Mutating a minibinder against a Microbacterium heptad repeat protein

The target is the X-X-X-Leu-X-X-Gly heptad repeat-containing protein from Microbacterium.

Target sequence: MNRRLTAVTVATVALFALTGCTGGNGSDGASPASDQSVEDACSQVDDVMTEATQGIQDIDPSDPAAAASALRTIADGMGEAADSVTNDQVAGILPDLRTAFSSAADSMEAVAAGDTDRATELTTALGDVQGSIDTYTELCGTD

Starting binder sequence: SSDEEEEIKKGMDEILRELDEVVEELKKNGDDREEFEEKIVRLFYEWLKLLRQLQQVFKARRRQ

Folding the sequences together gives this model.
Amino acid sequence: MNRRLTAVTVATVALFALTGCTGGNGSDGASPASDQSVEDACSQVDDVMTEATQGIQDIDPSDPAAAASALRTIADGMGEAADSVTNDQVAGILPDLRTAFSSAADSMEAVAAGDTDRATELTTALGDVQGSIDTYTELCGTD
Amino acid sequence: SSDEEEEIKKGMDEILRELDEVVEELKKNGDDREEFEEKIVRLFYEWLKLLRQLQQVFKARRRQ
């Protein structure tokens, strides 16, 4: 019943969209340009990282399984970004990021399972993340 | 731009050094394993918070 009246409300949203069609930045570039800009690709990676880390602040910090899940979610996000980013320079750094976060997730899972021999892999993997982020910074974070 | 970025990266490096020490202590003495695991997770979350701050620095730089 009230959904027909909601259609009028949808028209109001469309009016807002008419004004903005705009978001200007959006939709008219729907054709996949052969050259996605480095800036646009970097923004996709930022958005993925933001979404992947959004729930982390609410997680119990004494829970290694939740920490492993967070790392796994980040790694999966890097893989999804690698599939959708078309800029070759930015796409080229995403597999290393995915691999480093995935290794960190594996190591944190080992911590959660009490496998202390594998726990040293965690700091190596996080160091690998930092190395890949230095490369990301050179491409996405300066000048 | 470089002062804030560099301070965040230094903090991340210090956390990795602390993590390495905690992991080495865990390997030596399995007694109180839960306590060392809790430290590892807390250090990881602090490292991840710094990573998010670093990301915000780069996002703000690109908006200019």

All structures and binding outcomes here come from a prediction model, and none is measured in an assay.

The first candidate changes the binder's L to M at position 16, in helix 1, and I to V at 40, Q to Y at 55 and F to N at 58, in helix 2. L16 touches target L126 and Q130, I40 meets target M108, Q55 hydrogen bonds to target D46 and T50, and F58 covers target Y136. With these mutations, the predicted complex seems more loosely bound. The shorter V40 no longer reaches M108 and Y55 forms neither hydrogen bond, though N58 makes one to Y136. Either loss could contribute.

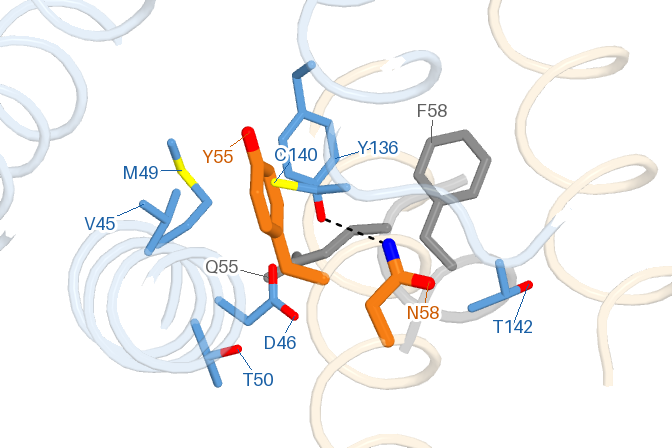
Q to Y at 55 and F to N at 58 near target D46, M49 and Y136, with old side chains gray, new ones orange and target residues blue. Dashes in these pictures mark polar contacts in a single prediction; the text counts only contacts that most of the models share.

The next candidate has L to P at position 51, R to I at 52 and R to N at 61, all in helix 2. L51 touches target F101 and I133, R52 hydrogen bonds to target T53, and R61 to the backbone of target G141. With these in place, the binder is predicted to match the working design, which stays the starting sequence. P51 keeps only I133, I52 lies against T53 and target I56, and N61 lets go. Both arginines' hydrogen bonds appear dispensable, although proline usually strains a helix and its tolerance here is unexplained.

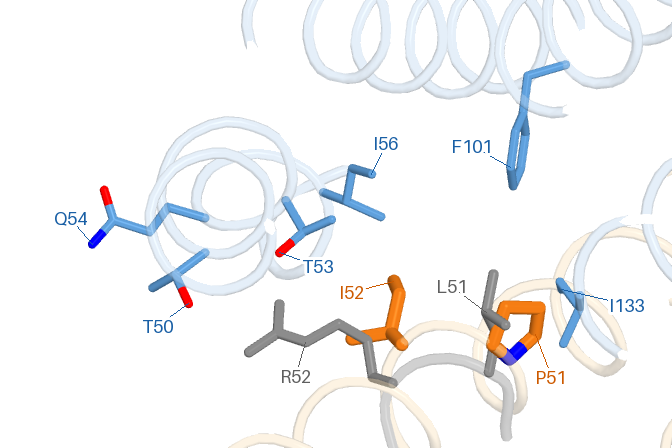
R to I at 52 and L to P at 51 near target T53, I56, F101 and I133.

Another combines K to N at position 9, L to M at 51, L to D at 54 and R to N at 62. K9 and R62, near opposite ends of the binder, form salt bridges with target D134 and D46; L51 meets target F101 and I133, and L54 grazes I133. The model says these mutations leave the interface intact, and they are not kept. Both bridges go, but M51 retains leucine's partners and N62 hydrogen bonds to target T142, which may compensate.

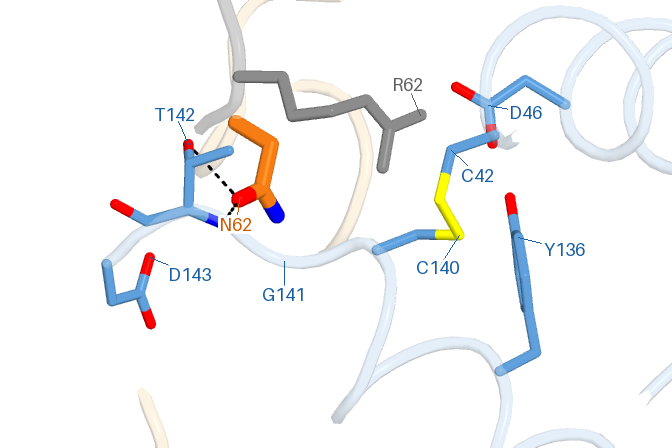
R to N at 62 near target D46, G141 and T142.

The binder is then altered by L to V at position 26, where leucine rests on target T116 late in helix 1. Its predicted grip stays as it was, so L26 remains. Valine reaches T116 too, suggesting a smaller nonpolar group suffices.

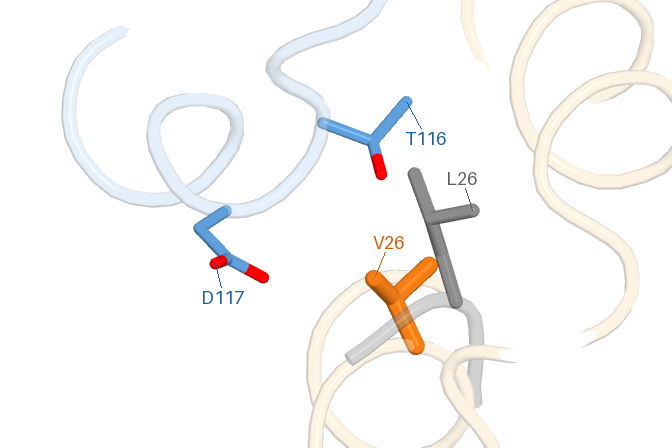
L to V at 26 beside target T116 and D117.

F to G at position 58 removes a ring lying across target Y136, T137 and G141. The modelled complex seems just as tightly bound, and F58 stays. Glycine makes no lasting contact, but the binder's neighboring K59 gains a salt bridge to target D47 and a hydrogen bond to target T50, perhaps offsetting the loss.

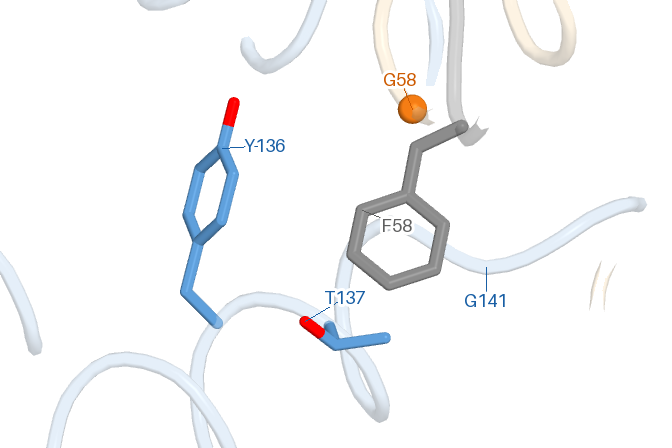
F to G at 58 near target Y136, T137 and G141.

Next come Y to W at position 45, K to R at 59 and R to L at 61. Y45 lies on target I59, P61 and A67, K59 on target D46, and R61 by target G141 and T142. In the prediction this candidate equals the working design and does not replace it. W45 still covers I59 and P61, R59 stays on D46, and L61 on T142. The target's loop appears to accept either aromatic ring.

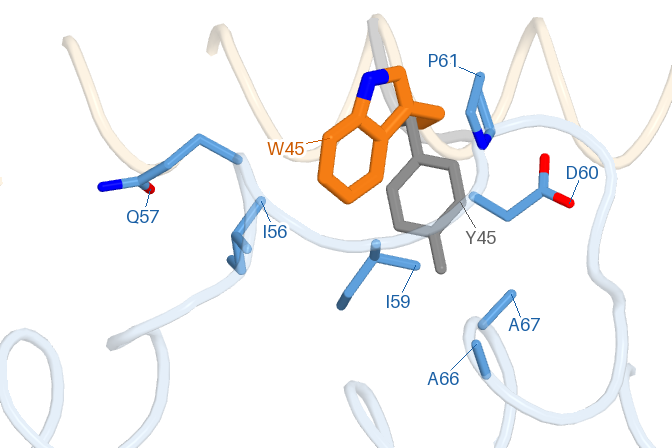
Y to W at 45 near target I56, I59, P61 and A67.

The following candidate carries D to E at position 13, R to K at 42, F to K at 44 and L to K at 51. D13 hydrogen bonds to target Q130 and R42 touches target P61. F44 sits against target A67, L71 and M108, and L51 against target F101 and I133. The model says the set greatly weakens the interface, and no reliable pose emerges. Placing charged lysines on two hydrophobic patches is the likeliest cause, since burying an unpaired charge is costly.

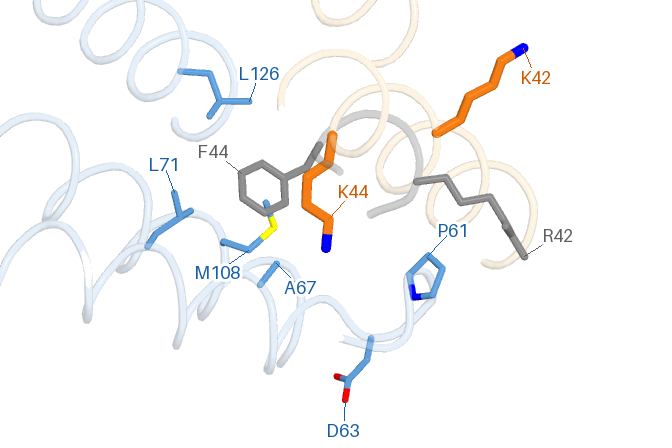
F to K at 44 and R to K at 42 near target P61, A67, L71 and M108.

Helix 2 then receives I to F at position 40, R to W at 42 and W to T at 47. I40 touches target M108 and R42 target P61, while W47 spans target L126, V129 and Q130. The predicted grip loosens. F40 reaches additional target leucines, but W42 only skims P61 and T47 loses V129. The binder's K9 and D13 also lose their polar links, so removing the large tryptophan may disturb how both helices sit.

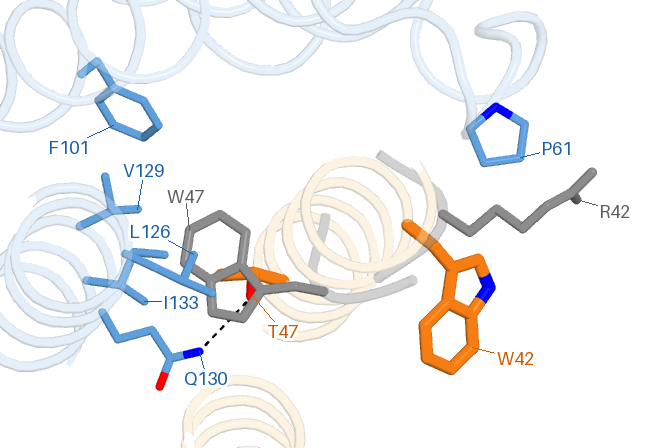
W to T at 47 and R to W at 42 near target P61, L126, V129 and Q130.

V to F at position 41 replaces a small helix 2 side chain touching target P61, D63 and P64. With this mutation, the predicted complex seems more tightly bound, and the candidate becomes the working design. The ring keeps P64 and extends to target M108, V111 and A112, while the binder's L48 gains target A67 and L71. Phenylalanine probably fills a hydrophobic space that valine is too short to reach.

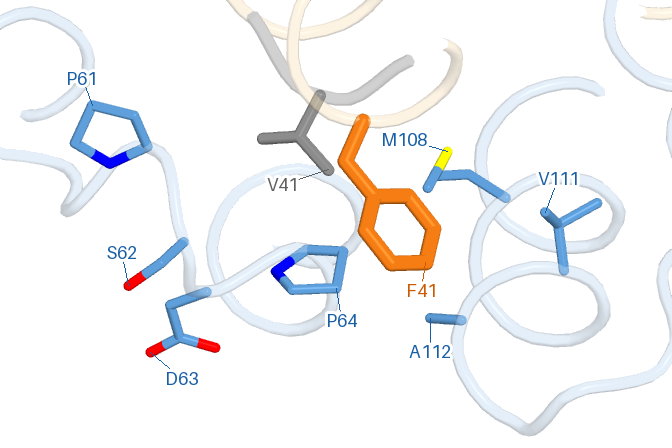
V to F at 41 near target P64, M108, V111 and A112.

E to R at position 37 reverses the charge of a residue now touching target T116. The binder is predicted to match the working design, which is retained. R37 adds a hydrogen bond to the backbone of target V111, but the binder's R33 loses one to target G114, plausibly an even trade.

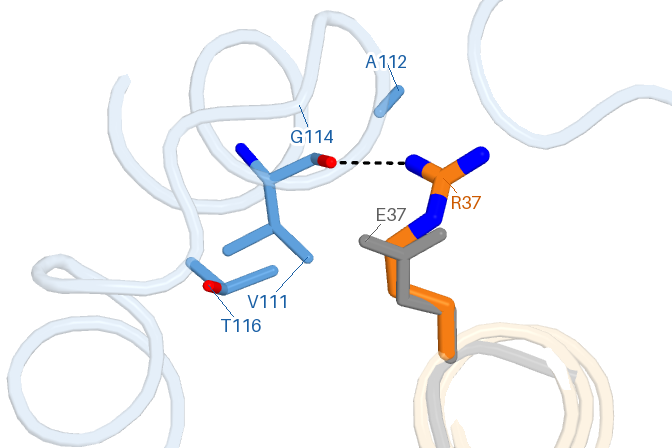
E to R at 37 near target V111, G114 and T116.

Another candidate makes K to E at position 9, L to T at 16 and L to F at 51. K9 pairs with target D134, L16 touches target L126, and L51 target F101. The model says these mutations weaken the interface. E9 puts a negative charge beside D134, and T16 trades L126 for a hydrogen bond to target Q130. Repulsion and lost nonpolar contact may outweigh the wider reach of F51, which extends to target M49 and I74.

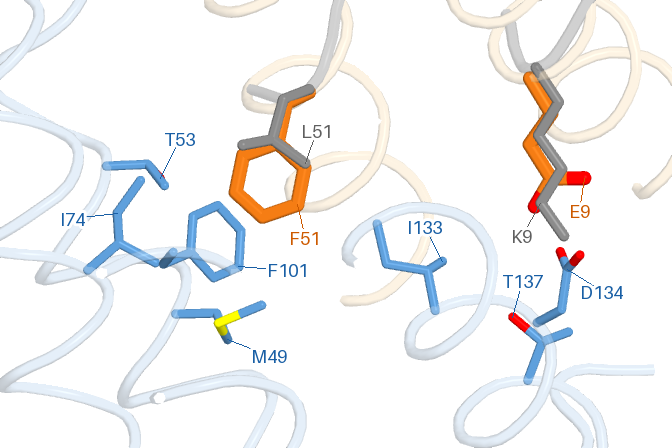
L to F at 51 and K to E at 9 near target M49, I74, F101 and D134.

The binder is next altered by D to S at position 13, E to R at 37 and R to Y at 61. The old residues contact target Q130, T116 and T142, respectively. Its predicted grip tightens, and all three mutations enter the working design. S13 keeps the hydrogen bond to Q130, R37 stays on T116, and Y61 only brushes T142. These contacts do not explain the gain. Shedding acidic residues may suit this acidic target, though R37 alone makes no evident difference.

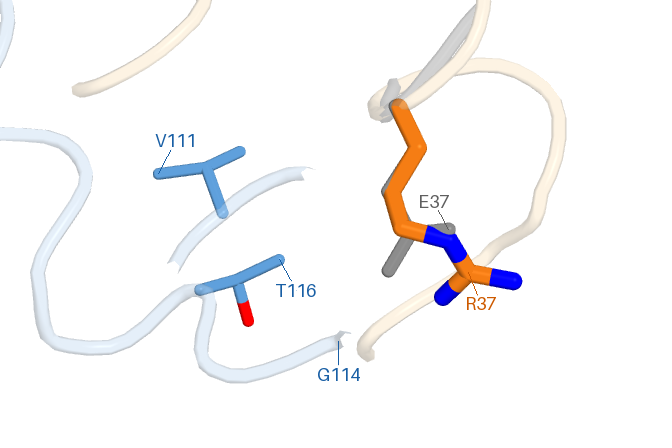
E to R at 37 beside target V111, G114 and T116.

L to M at position 26 revisits the contact with target T116. The modelled complex seems as tightly bound as before, and leucine stays. Methionine touches the same threonine, so, as with valine, the exact nonpolar shape appears unimportant.

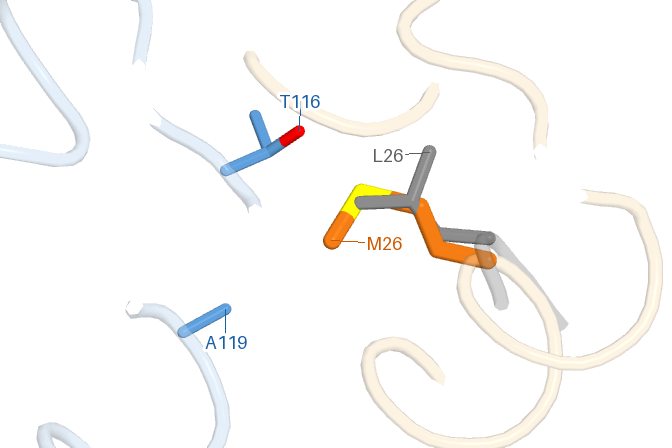
L to M at 26 beside target T116 and A119.

Next are V to Q at position 23, D to E at 32, F to Y at 41 and K to H at 59. V23 touches target A119 and T120, and D32, in the binder's loop, grazes target T116. F41 occupies the patch around target M108, and K59 pairs with target D47. The binder is predicted to equal the working design, so nothing carries forward. Y41 loses target V111 and A112, and H59 the salt bridge, but new hydrogen bonds from Q23 to A119 and target T123, and from H59 to target D46, may balance this.

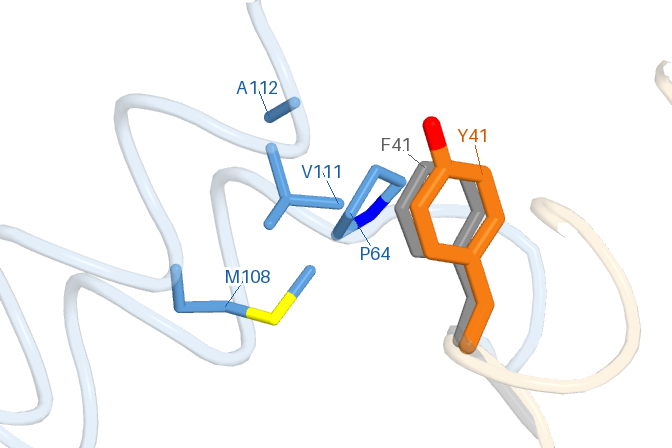
F to Y at 41 near target P64, M108, V111 and A112.

A further candidate has I to L at position 40, L to M at 51, L to T at 54 and F to L at 58. I40 lightly touches target V111, A119 and L122, L51 meets target F101, L54 skims target I133, and F58 covers target Y136 and its neighbors. The model says the interface weakens. Contacts change little and offer no clear reason. L58 loses target G141, but even glycine is tolerated at 58 in the starting design.

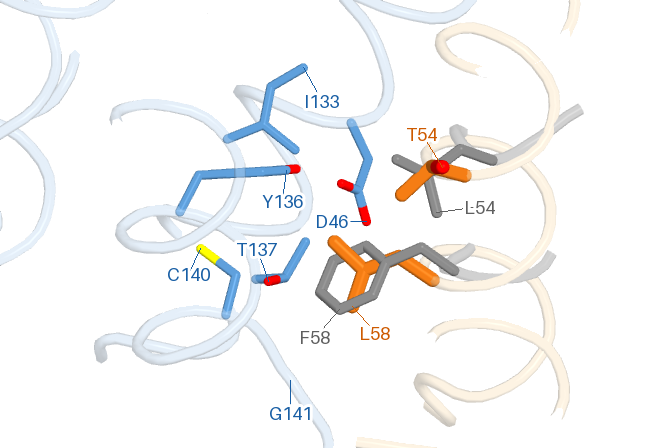
F to L at 58 and L to T at 54 near target I133, Y136, T137 and G141.

The binder then takes L to M at position 16, L to I at 19, K to R at 49 and R to P at 62. L16 lies on target T123 and L126, L19 brushes the same pair, and K49 grazes target I56. R62 bridges to target D46 and hydrogen bonds to the backbone of target E39 and C140. The predicted grip loosens. M16 shifts off T123, and P62 loses all of arginine's polar links. Unlike the tolerated asparagine, proline offers no replacement hydrogen bonds, which may matter.

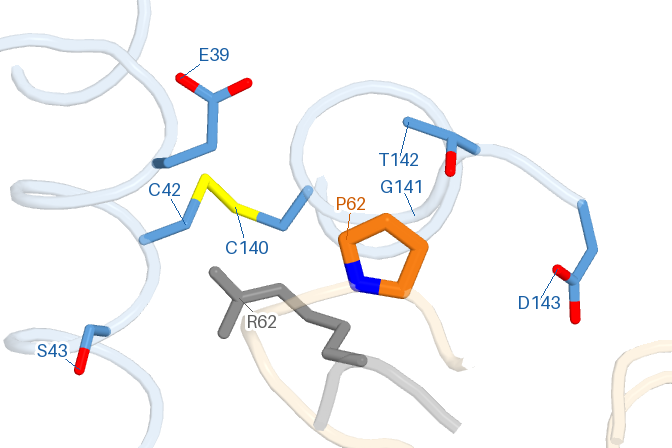
R to P at 62 near target E39, C42, C140 and T142.

Another combines M to H at position 12, L to H at 26, W to V at 47 and R to K at 62. M12 touches target Q130 and L26 target T116. W47 covers target L126 and V129 and hydrogen bonds to Q130, while R62 pairs with target D46. The predicted complex seems far more loosely bound, with no dependable pose to inspect. Losing tryptophan is a reasonable suspect, since the candidate with T47 also suffers, but neither isolates it.

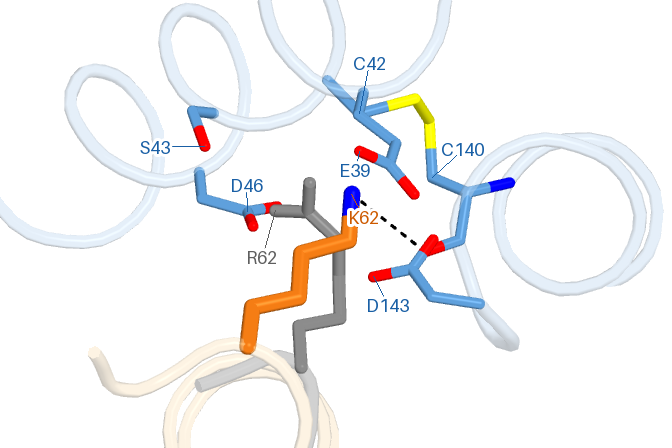
R to K at 62 near target E39, S43, D46 and C140.

R to K at position 33 changes a residue early in helix 2 that has no stable target contact. The binder is predicted to match the working design, and R33 stays. Lysine keeps the charge and only grazes target T116, consistent with a peripheral position.

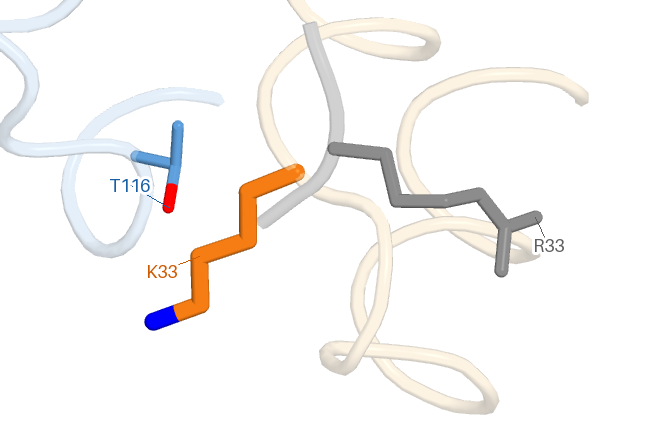
R to K at 33 near target T116.

The next candidate carries D to R at position 20, K to F at 27, F to V at 44 and Q to L at 55. D20 hydrogen bonds to target T123, and K27 skims target T120. F44 contacts the patch around target L71 and M108, while Q55 touches target M49 and hydrogen bonds to target T50. The model says these mutations strengthen the interface, and all are kept. R20 rests on T123, F27 reaches target D117, V44 retains only M108, and L55 stays on M49. Removing another acid and placing leucine against methionine may help, but no single mutation can be credited.

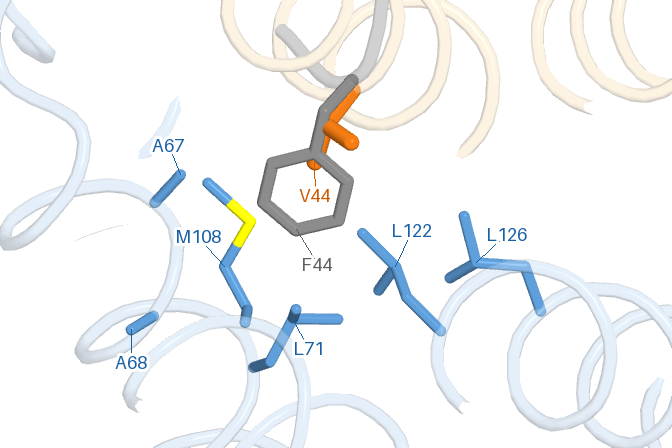
F to V at 44 near target A67, L71, M108 and L126.

This design is the best overall, with a confidently modelled interface and predicted binding far stronger than the starting design's. Its sequence is: SSDEEEEIKKGMSEILRELREVVEELFKNGDDREEFREKIFRLVYEWLKLLRQLLQVFKAYRRQ

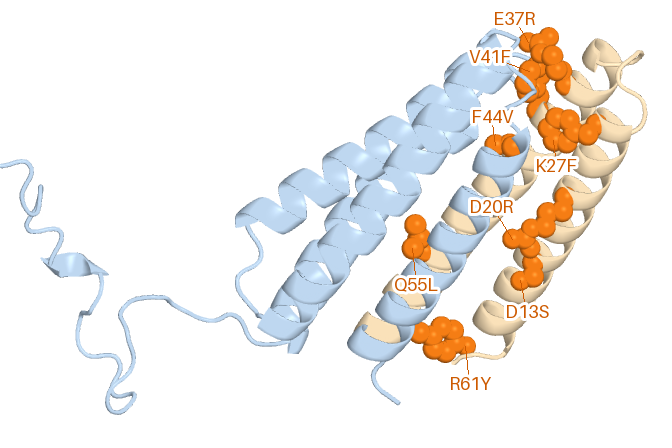
The final complex, with the target pale blue, the binder pale orange and side chains that differ from the start as orange spheres.

Against this target, the predictions favor a hydrophobic face on binder helix 2. The clearest preference is phenylalanine at 41, reaching target P64, M108, V111 and A112. Alongside it go a nonpolar residue at 44, which can be as small as valine, an aromatic ring at 45, tryptophan at 47 and nonpolar residues at 48 and 51. Leucine at 55 appears to suit target M49. L16 and I40 are worth keeping, since every candidate replacing either fares worse, though always with other mutations present.

Around that face, the favored design has a hydrogen bonding residue at 13 for target Q130, and positive charges at 9, 59 and 62 facing target D134, D47 and D46, although neutral polar replacements can be tolerated. Positions 26, 33, 37, 58 and 61 allow some variety. On the evidence of combined mutations, the predictions argue against lysines at 44 and 51, a small residue at 47, an acid at 9 and proline at 62.